Student: The target is an archaeal riboflavin kinase: MMVRIRGKVFSGKGEGKHYLKKSEYREFFSELLGGSVYPGTLNLRLAQKWGELKNWSSYKPKSYGKIFYKLGKLHQRDLSIPIVLVRPVLTDYEEKIIEVVARQHLKKELNLHDGDVVTIE

The starting minibinder is: NDKKLLSRMLSEEEYKSMSPEELEFVRRFAKEYFKNGKPPDDDFYKGVDPKILENFFKNVLGEPPPKQ

Backbone model:
Amino acid sequence: MMVRIRGKVFSGKGEGKHYLKKSEYREFFSELLGGSVYPGTLNLRLAQKWGELKNWSSYKPKSYGKIFYKLGKLHQRDLSIPIVLVRPVLTDYEEKIIEVVARQHLKKELNLHDGDVVTIE
Amino acid sequence: NDKKLLSRMLSEEEYKSMSPEELEFVRRFAKEYFKNGKPPDDDFYKGVDPKILENFFKNVLGEPPPKQ
Repeated sequence: MMVRIRGKVFSGKGEGKHYLKKSEYREFFSELLGGSVYPGTLNLRLAQKWGELKNWSSYKPKSYGKIFYKLGKLHQRDLSIPIVLVRPVLTDYEEKIIEVVARQHLKKELNLHDGDVVTIE
Repeated sequence: NDKKLLSRMLSEEEYKSMSPEELEFVRRFAKEYFKNGKPPDDDFYKGVDPKILENFFKNVLGEPPPKQ
């Protein structure tokens, strides 16, 4: 059963665990998405706790921390964009927050602003 | 079930490499972690064998362990 969940866009406040600066993570996500990823994340506050979503996988690069991830899609208007949902294991983000990795710069491509609602699947 | 819970935190290789004592710690950690959606607070780690903490945090999570 496909689960569709609403997420509200927000901007982080200098809490940069910017793992996409690290080539190990970036190459991993690029392989998952079939092409070079945009070197940034979209932050979403979900309608429910991240752990209530099912079928997370984990990835541990050699030099950096373990993350949970899952493939999905982000829907906005009539667009459907492949994404990776990411939850680093030791993040101090609140439990409804996830990060999104995509090939596109999602905020720019979708003209998103803080407070905007998207749907993930 | 403990195997299902542990598989959410550990790879198969990691699981097979652990002693029963390590797996019991990881089970406790995973239960608390997924109940709250975040790591346990520092009090959780008091009294845990430092070698178990070092191995789990360094080799499984990729981070230094919290101070006891």

Tutor: All structures and outcomes here are computed, not measured.

Student: What do M9D and P39L in the binder do to the strength of the complex?

Tutor: They are predicted to weaken it greatly. Met9, in helix 1, rests on target Phe68, and Pro39, in a loop, on target Leu90. The variant has no reliable placement. A charge beside Phe68 could be costly, but so could losing the rigid proline.

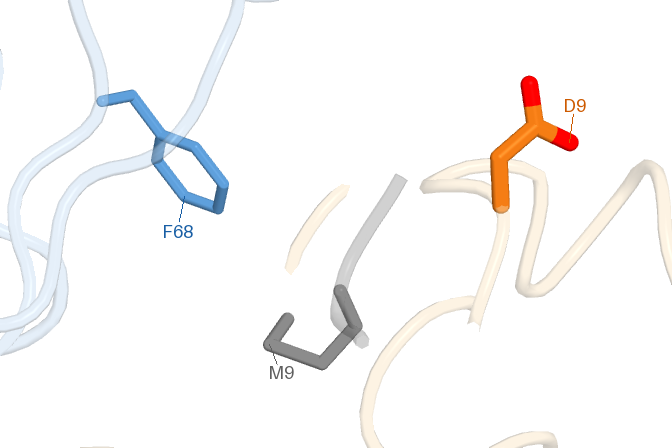
M9D laid onto the earlier pose near target Phe68, with the old side chain gray, the new one orange and target residues blue. Only one of the repeated predictions is pictured each time, with dashes for its possible hydrogen bonds; the description keeps to bonds found in a majority of the models.

Student: Does F34L bring about stronger binding than the parent sequence?

Tutor: No, predicted binding is far weaker. Phe34, in helix 3, lies against target Trp50 and Phe68. With leucine the model cannot settle on a complex, which suggests this aromatic patch needs the broad, flat ring.

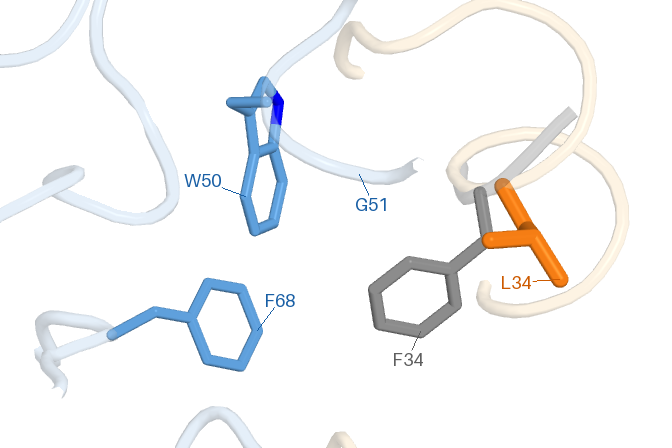
F34L laid onto the earlier pose, with target Trp50, Gly51 and Phe68.

Student: What is the expected effect of L61D with G62K?

Tutor: They are expected to diminish binding. Leu61, in helix 4, contacts target Val89 and Leu90 and forms a backbone hydrogen bond with target Lys66; Gly62 only grazes the target. The new arrangement is uncertain. Aspartate seems ill suited to those greasy neighbors, though the lysine may contribute.

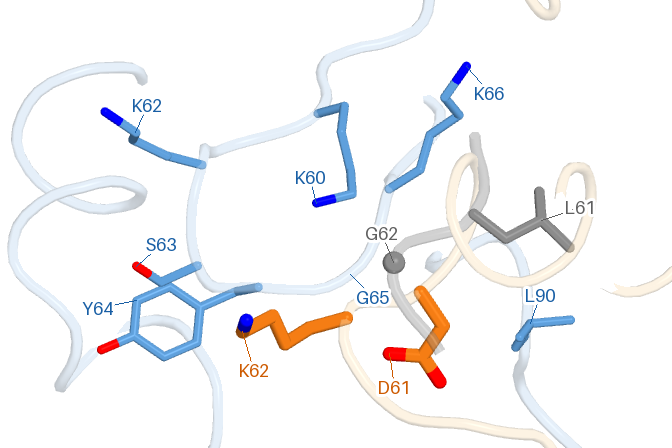
L61D and G62K, with target Lys60, Lys66, Leu90 and nearby residues.

Student: Is V60T likely to make the binder stickier?

Tutor: No, likely less sticky, and its position on the target becomes unclear. Val60 only brushes target Lys60 and Lys66, so the contacts explain little. Threonine is similar in shape but more polar, and might unsettle helix 4.

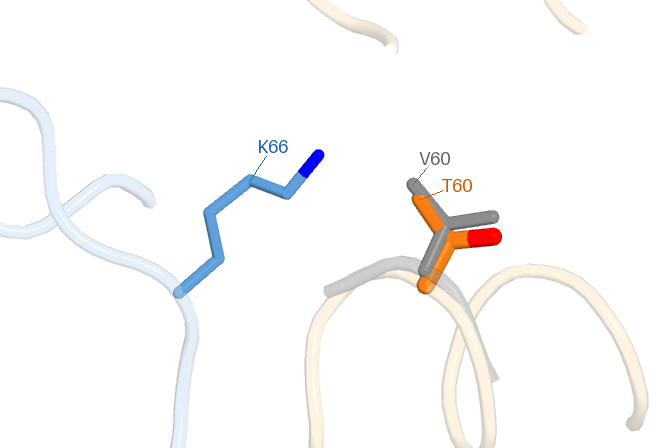
V60T beside target Lys66.

Student: Before I order F57V with L61M, do they hurt binding?

Tutor: Yes, predicted binding suffers. Phe57 and Leu61 both meet target Leu90 from helix 4, and no dependable complex emerges without them. The replacements are still hydrophobic, so size or shape probably matters at one or both positions.

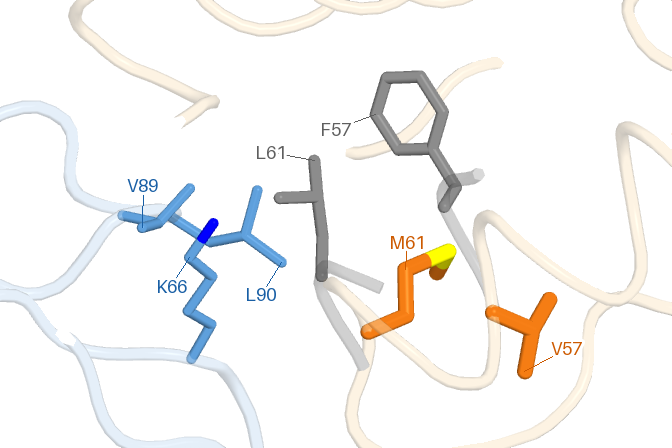
F57V and L61M, with target Lys66, Val89 and Leu90.

Student: How is binding affected by M9Q?

Tutor: Very negatively, in the prediction, with no trustworthy binding geometry. Glutamine is about as long as methionine and could keep the backbone hydrogen bond to target Lys66. Its polar tip beside target Phe68 is the likelier problem.

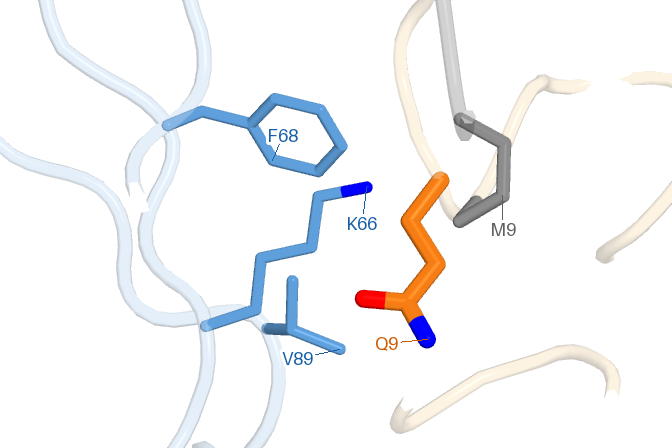
M9Q, with target Lys66, Phe68 and Val89.

Student: What does L10F do to the complex?

Tutor: It weakens the modelled complex and leaves its arrangement in doubt. Leu10, in the loop after helix 1, hardly reaches target Lys66, so no lost contact accounts for this. A larger ring may disturb the binder's own packing.

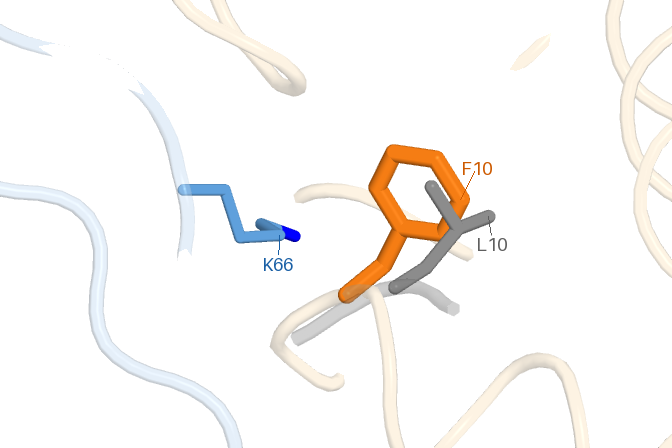
L10F laid onto the earlier pose near target Lys66.

Student: Does Y33L bind more strongly than the parent sequence?

Tutor: Yes, far more strongly, by prediction. Tyr33, in helix 3, contacts target Trp50, Phe68 and Val89, and hydrogen-bonds to the Val89 backbone. Leucine keeps only Trp50 and Phe68. However, binder Met9 gains contact with Val89 and a backbone hydrogen bond to target Ser58, while Phe34 reaches target Gly51. The smaller side chain seems to let its neighbors seat better. This becomes the parent sequence.

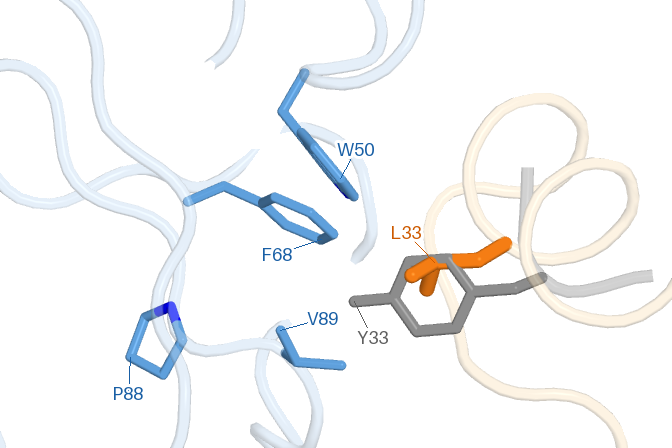
Y33L, with target Trp50, Phe68, Pro88 and Val89.

Student: What should I expect from F34L with G62L?

Tutor: Greatly diminished binding is expected, with no convincing placement. In this parent, Phe34 spans target Trp50, Gly51, Trp56 and Phe68, while Gly62 is peripheral. F34L was damaging alone, so it is the main suspect.

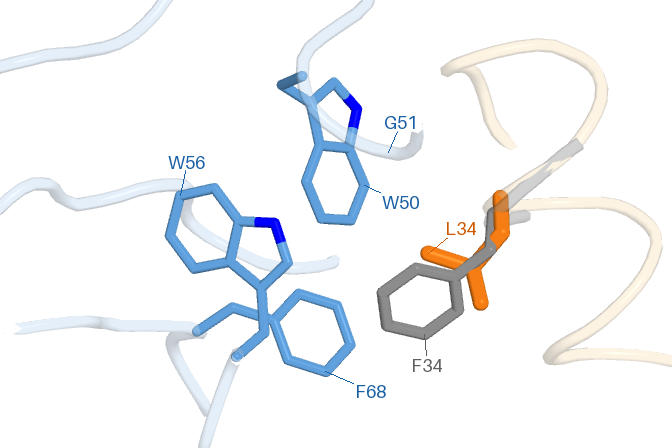
F34L laid onto the earlier pose, with target Trp50, Gly51, Trp56 and Phe68.

Student: Are F34W and G62H likely to make it stickier?

Tutor: No, likely much less sticky. Trp34 keeps phenylalanine's partners, and His62 adds contacts with target Lys60 and Lys62 and a hydrogen bond to the target Pro61 backbone. But binder Met9 loses Ser58 and Val89, and binder Glu14 switches its salt bridge from target Lys66 to Lys60. Either substitution might be shifting the binder.

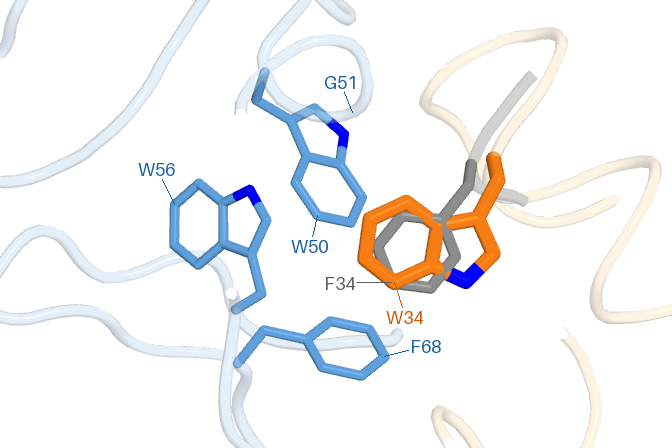
F34W, with target Trp50, Gly51, Trp56 and Phe68.

Student: Would S11F hurt binding?

Tutor: Yes, predicted binding suffers badly. Ser11, in a loop, skims target Ser58 and Lys66, and phenylalanine finds no firm contact either. Meanwhile Met9 loses target Ser58 and Val89, and Phe34 loses target Trp56. Bulk at this edge apparently dislodges more useful contacts.

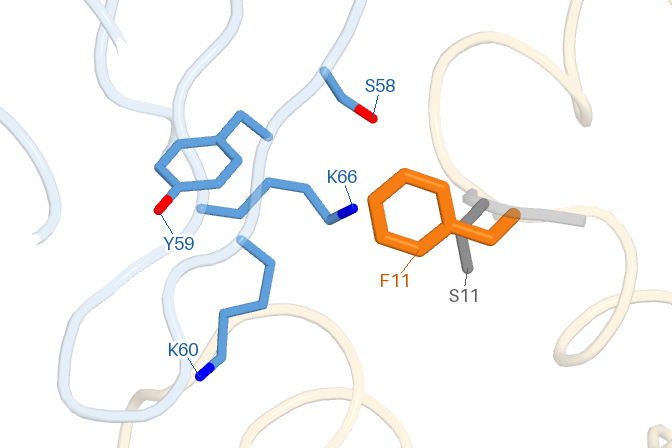
S11F, with target Ser58, Tyr59, Lys60 and Lys66.

Student: How is binding affected by M9Y with L33I?

Tutor: Very negatively, according to the model, which finds no reliable complex. Met9 and Leu33 both press on target Phe68. A bulky, polar-tipped ring or isoleucine's branching near the backbone could spoil that shared fit; this variant cannot separate them.

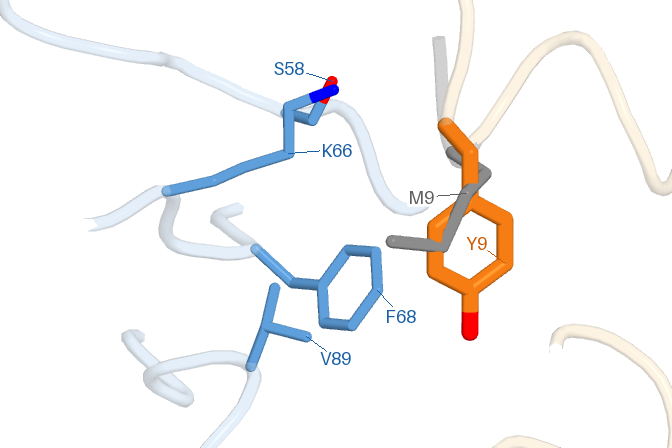
M9Y, with target Ser58, Lys66, Phe68 and Val89.

Student: What do M9F and L33Y do to its strength?

Tutor: They are predicted to weaken it greatly. Tyr33 reclaims target Val89, while Phe9 keeps Phe68 and Lys66 but lacks methionine's contacts with Val89 and Ser58. Binder Glu14 loses its salt bridge, and Phe34 loses target Gly51 and Trp56. Undoing Y33L might explain much of this, so Phe9 cannot be judged separately.

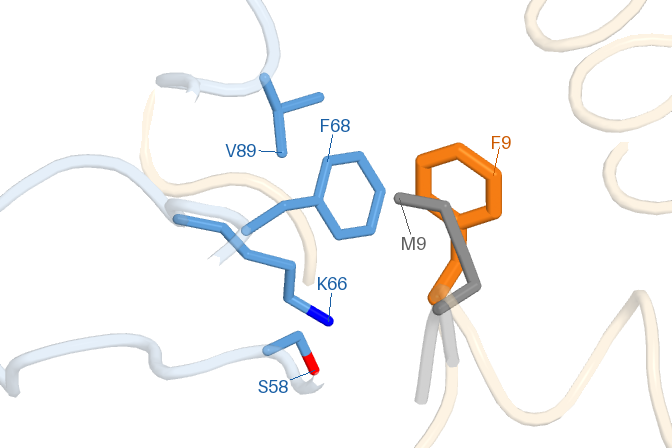
M9F, with target Ser58, Lys66, Phe68 and Val89.

Student: Does R8M give stronger binding than the parent sequence?

Tutor: Yes, stronger binding is predicted. Arg8, in helix 1, offers only a backbone hydrogen bond to target Ser58. Methionine retains it and also settles against target Asn55 and Trp56. An uncharged, nonpolar side chain seems to suit the tryptophan's surface. R8M joins Y33L in the parent sequence.

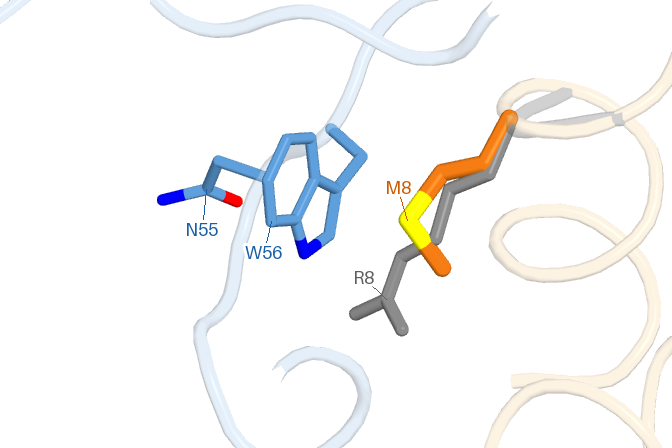
R8M, with target Asn55 and Trp56.

Student: What is the expected effect of K35W?

Tutor: It is expected to diminish binding. Both lysine and tryptophan, on helix 3, scarcely touch target Lys49. The contacts offer no explanation, though the large ring evidently finds nothing to cover.

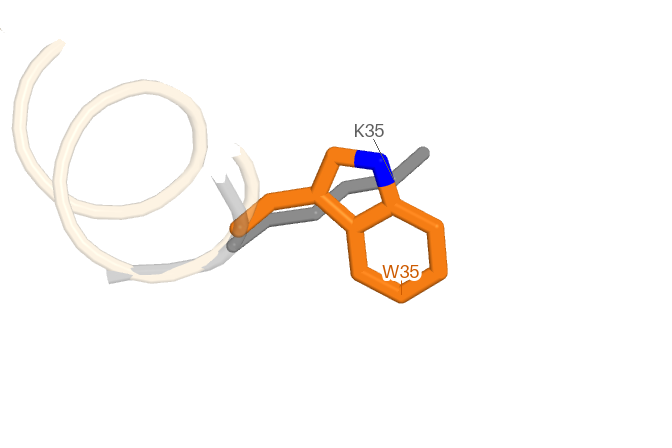
K35W, with no target residue close enough to be drawn.

Student: Is F34W alone likely to make the binder stickier?

Tutor: No, likely far less sticky. Tryptophan keeps all of Phe34's partners and adds a hydrogen bond to the target Gly51 backbone. Yet binder Met8 loses target Asn55, and binder Lys38 loses a salt bridge to target Glu95. With leucine also unfavorable, this site appears to fit phenylalanine's size closely.

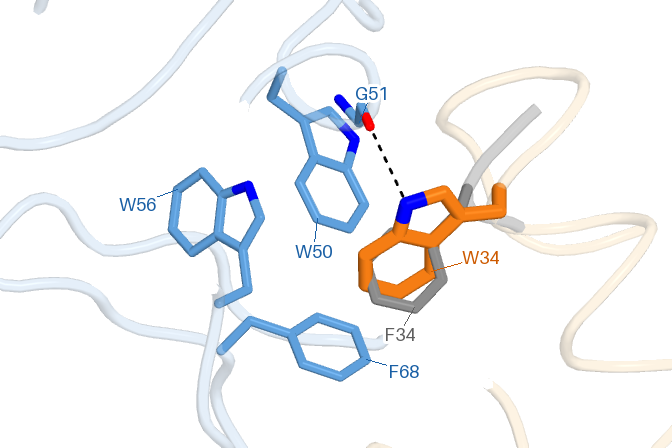
F34W, with target Trp50, Gly51, Trp56 and Phe68.

Student: Before I order M8A with M9L, do they hurt binding?

Tutor: No, they are predicted to help. Ala8 gives up target Asn55 but keeps Trp56 and adds a backbone-to-backbone hydrogen bond with Ser58. In this parent, Met9 engages only target Lys66 and Phe68; Leu9 keeps both and recovers Ser58 and Val89. The compact pair may let helix 1 sit closer, though neither earns the credit alone. Both enter the parent sequence.

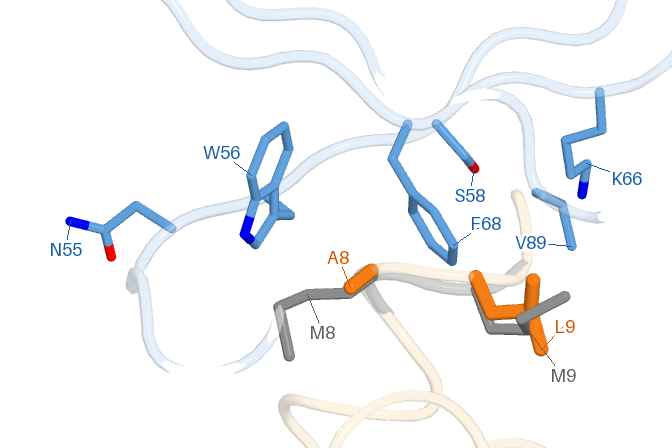
M8A and M9L, with target Asn55, Trp56, Ser58, Lys66, Phe68 and Val89.

Student: How is binding affected by P39Y?

Tutor: Very negatively, in the prediction. Tyrosine touches target Leu90 just as proline does, so the contacts do not explain it. Proline's rigidity may shape the loop that also carries Gly37, whose backbone hydrogen-bonds to target Trp50 and Arg87.

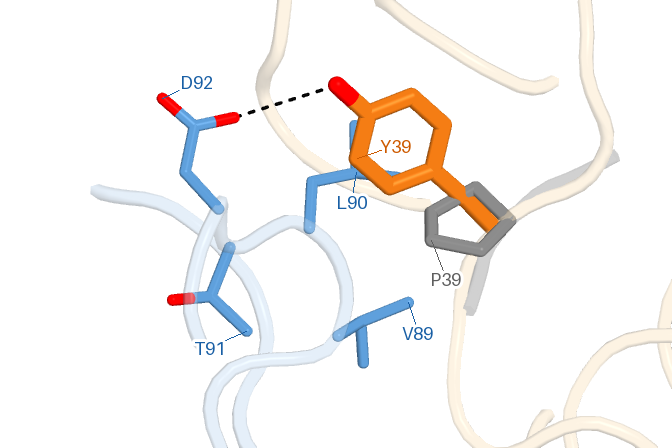
P39Y, with target Val89, Leu90, Thr91 and Asp92.

Student: What does F29L do to the strength of the complex?

Tutor: It weakens the modelled complex. Phe29, in helix 3, lightly touches target Val89 and Leu90, while leucine makes no lasting contact. Binder Leu61 gains some packing against target Lys66, but Leu33 loses target Trp50. The ring may therefore brace the residues that do the binding.

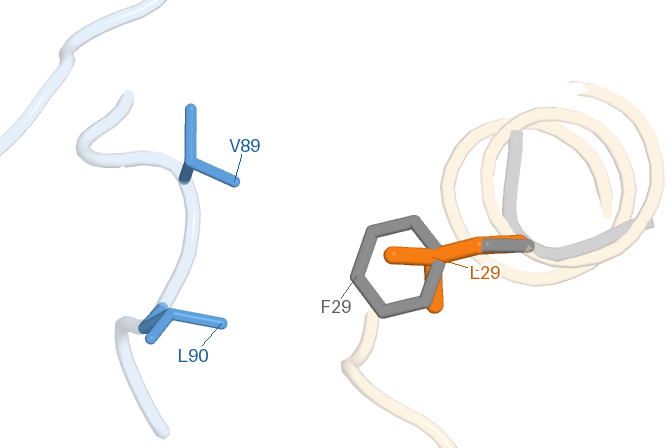
F29L, with target Val89 and Leu90.

Student: Which design is best overall?

Tutor: The one carrying R8A, M9L and Y33L. It is predicted to bind far better than the start, with a confidently modelled interface: NDKKLLSALLSEEEYKSMSPEELEFVRRFAKELFKNGKPPDDDFYKGVDPKILENFFKNVLGEPPPKQ

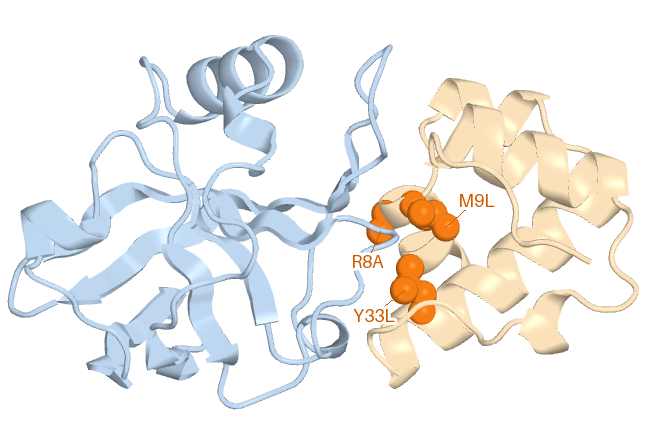
The whole final complex, with the target pale blue, the binder pale orange and side chains that differ from the start as orange spheres.

Student: What does this target want from a binder?

Tutor: The predictions favor closely fitted nonpolar side chains over its Trp50, Trp56, Phe68, Val89 and Leu90. On the binder, that means phenylalanine at 34, leucine rather than tyrosine at 33, and an uncharged, nonpolar residue at 8, with Ala8 and Leu9 the best pairing seen. Phe57, Leu61 and Pro39 cover target Leu90, and Phe29 appears to support the interface.

Around that core, the favored design makes backbone hydrogen bonds from positions 8 and 9 to target Ser58, from 9 and 61 to target Lys66, and from Gly37 to target Trp50 and Arg87. Binder Glu14 adds a salt bridge to Lys66.

The predictions argue against polar side chains at 9 and 60, and probably at 61, against shrinking or enlarging Phe34, and against replacing Pro39. They also disfavor large aromatics at the marginal positions 10, 11 and 35. An extra contact or hydrogen bond appears worthwhile only when the rest of the binder stays well seated.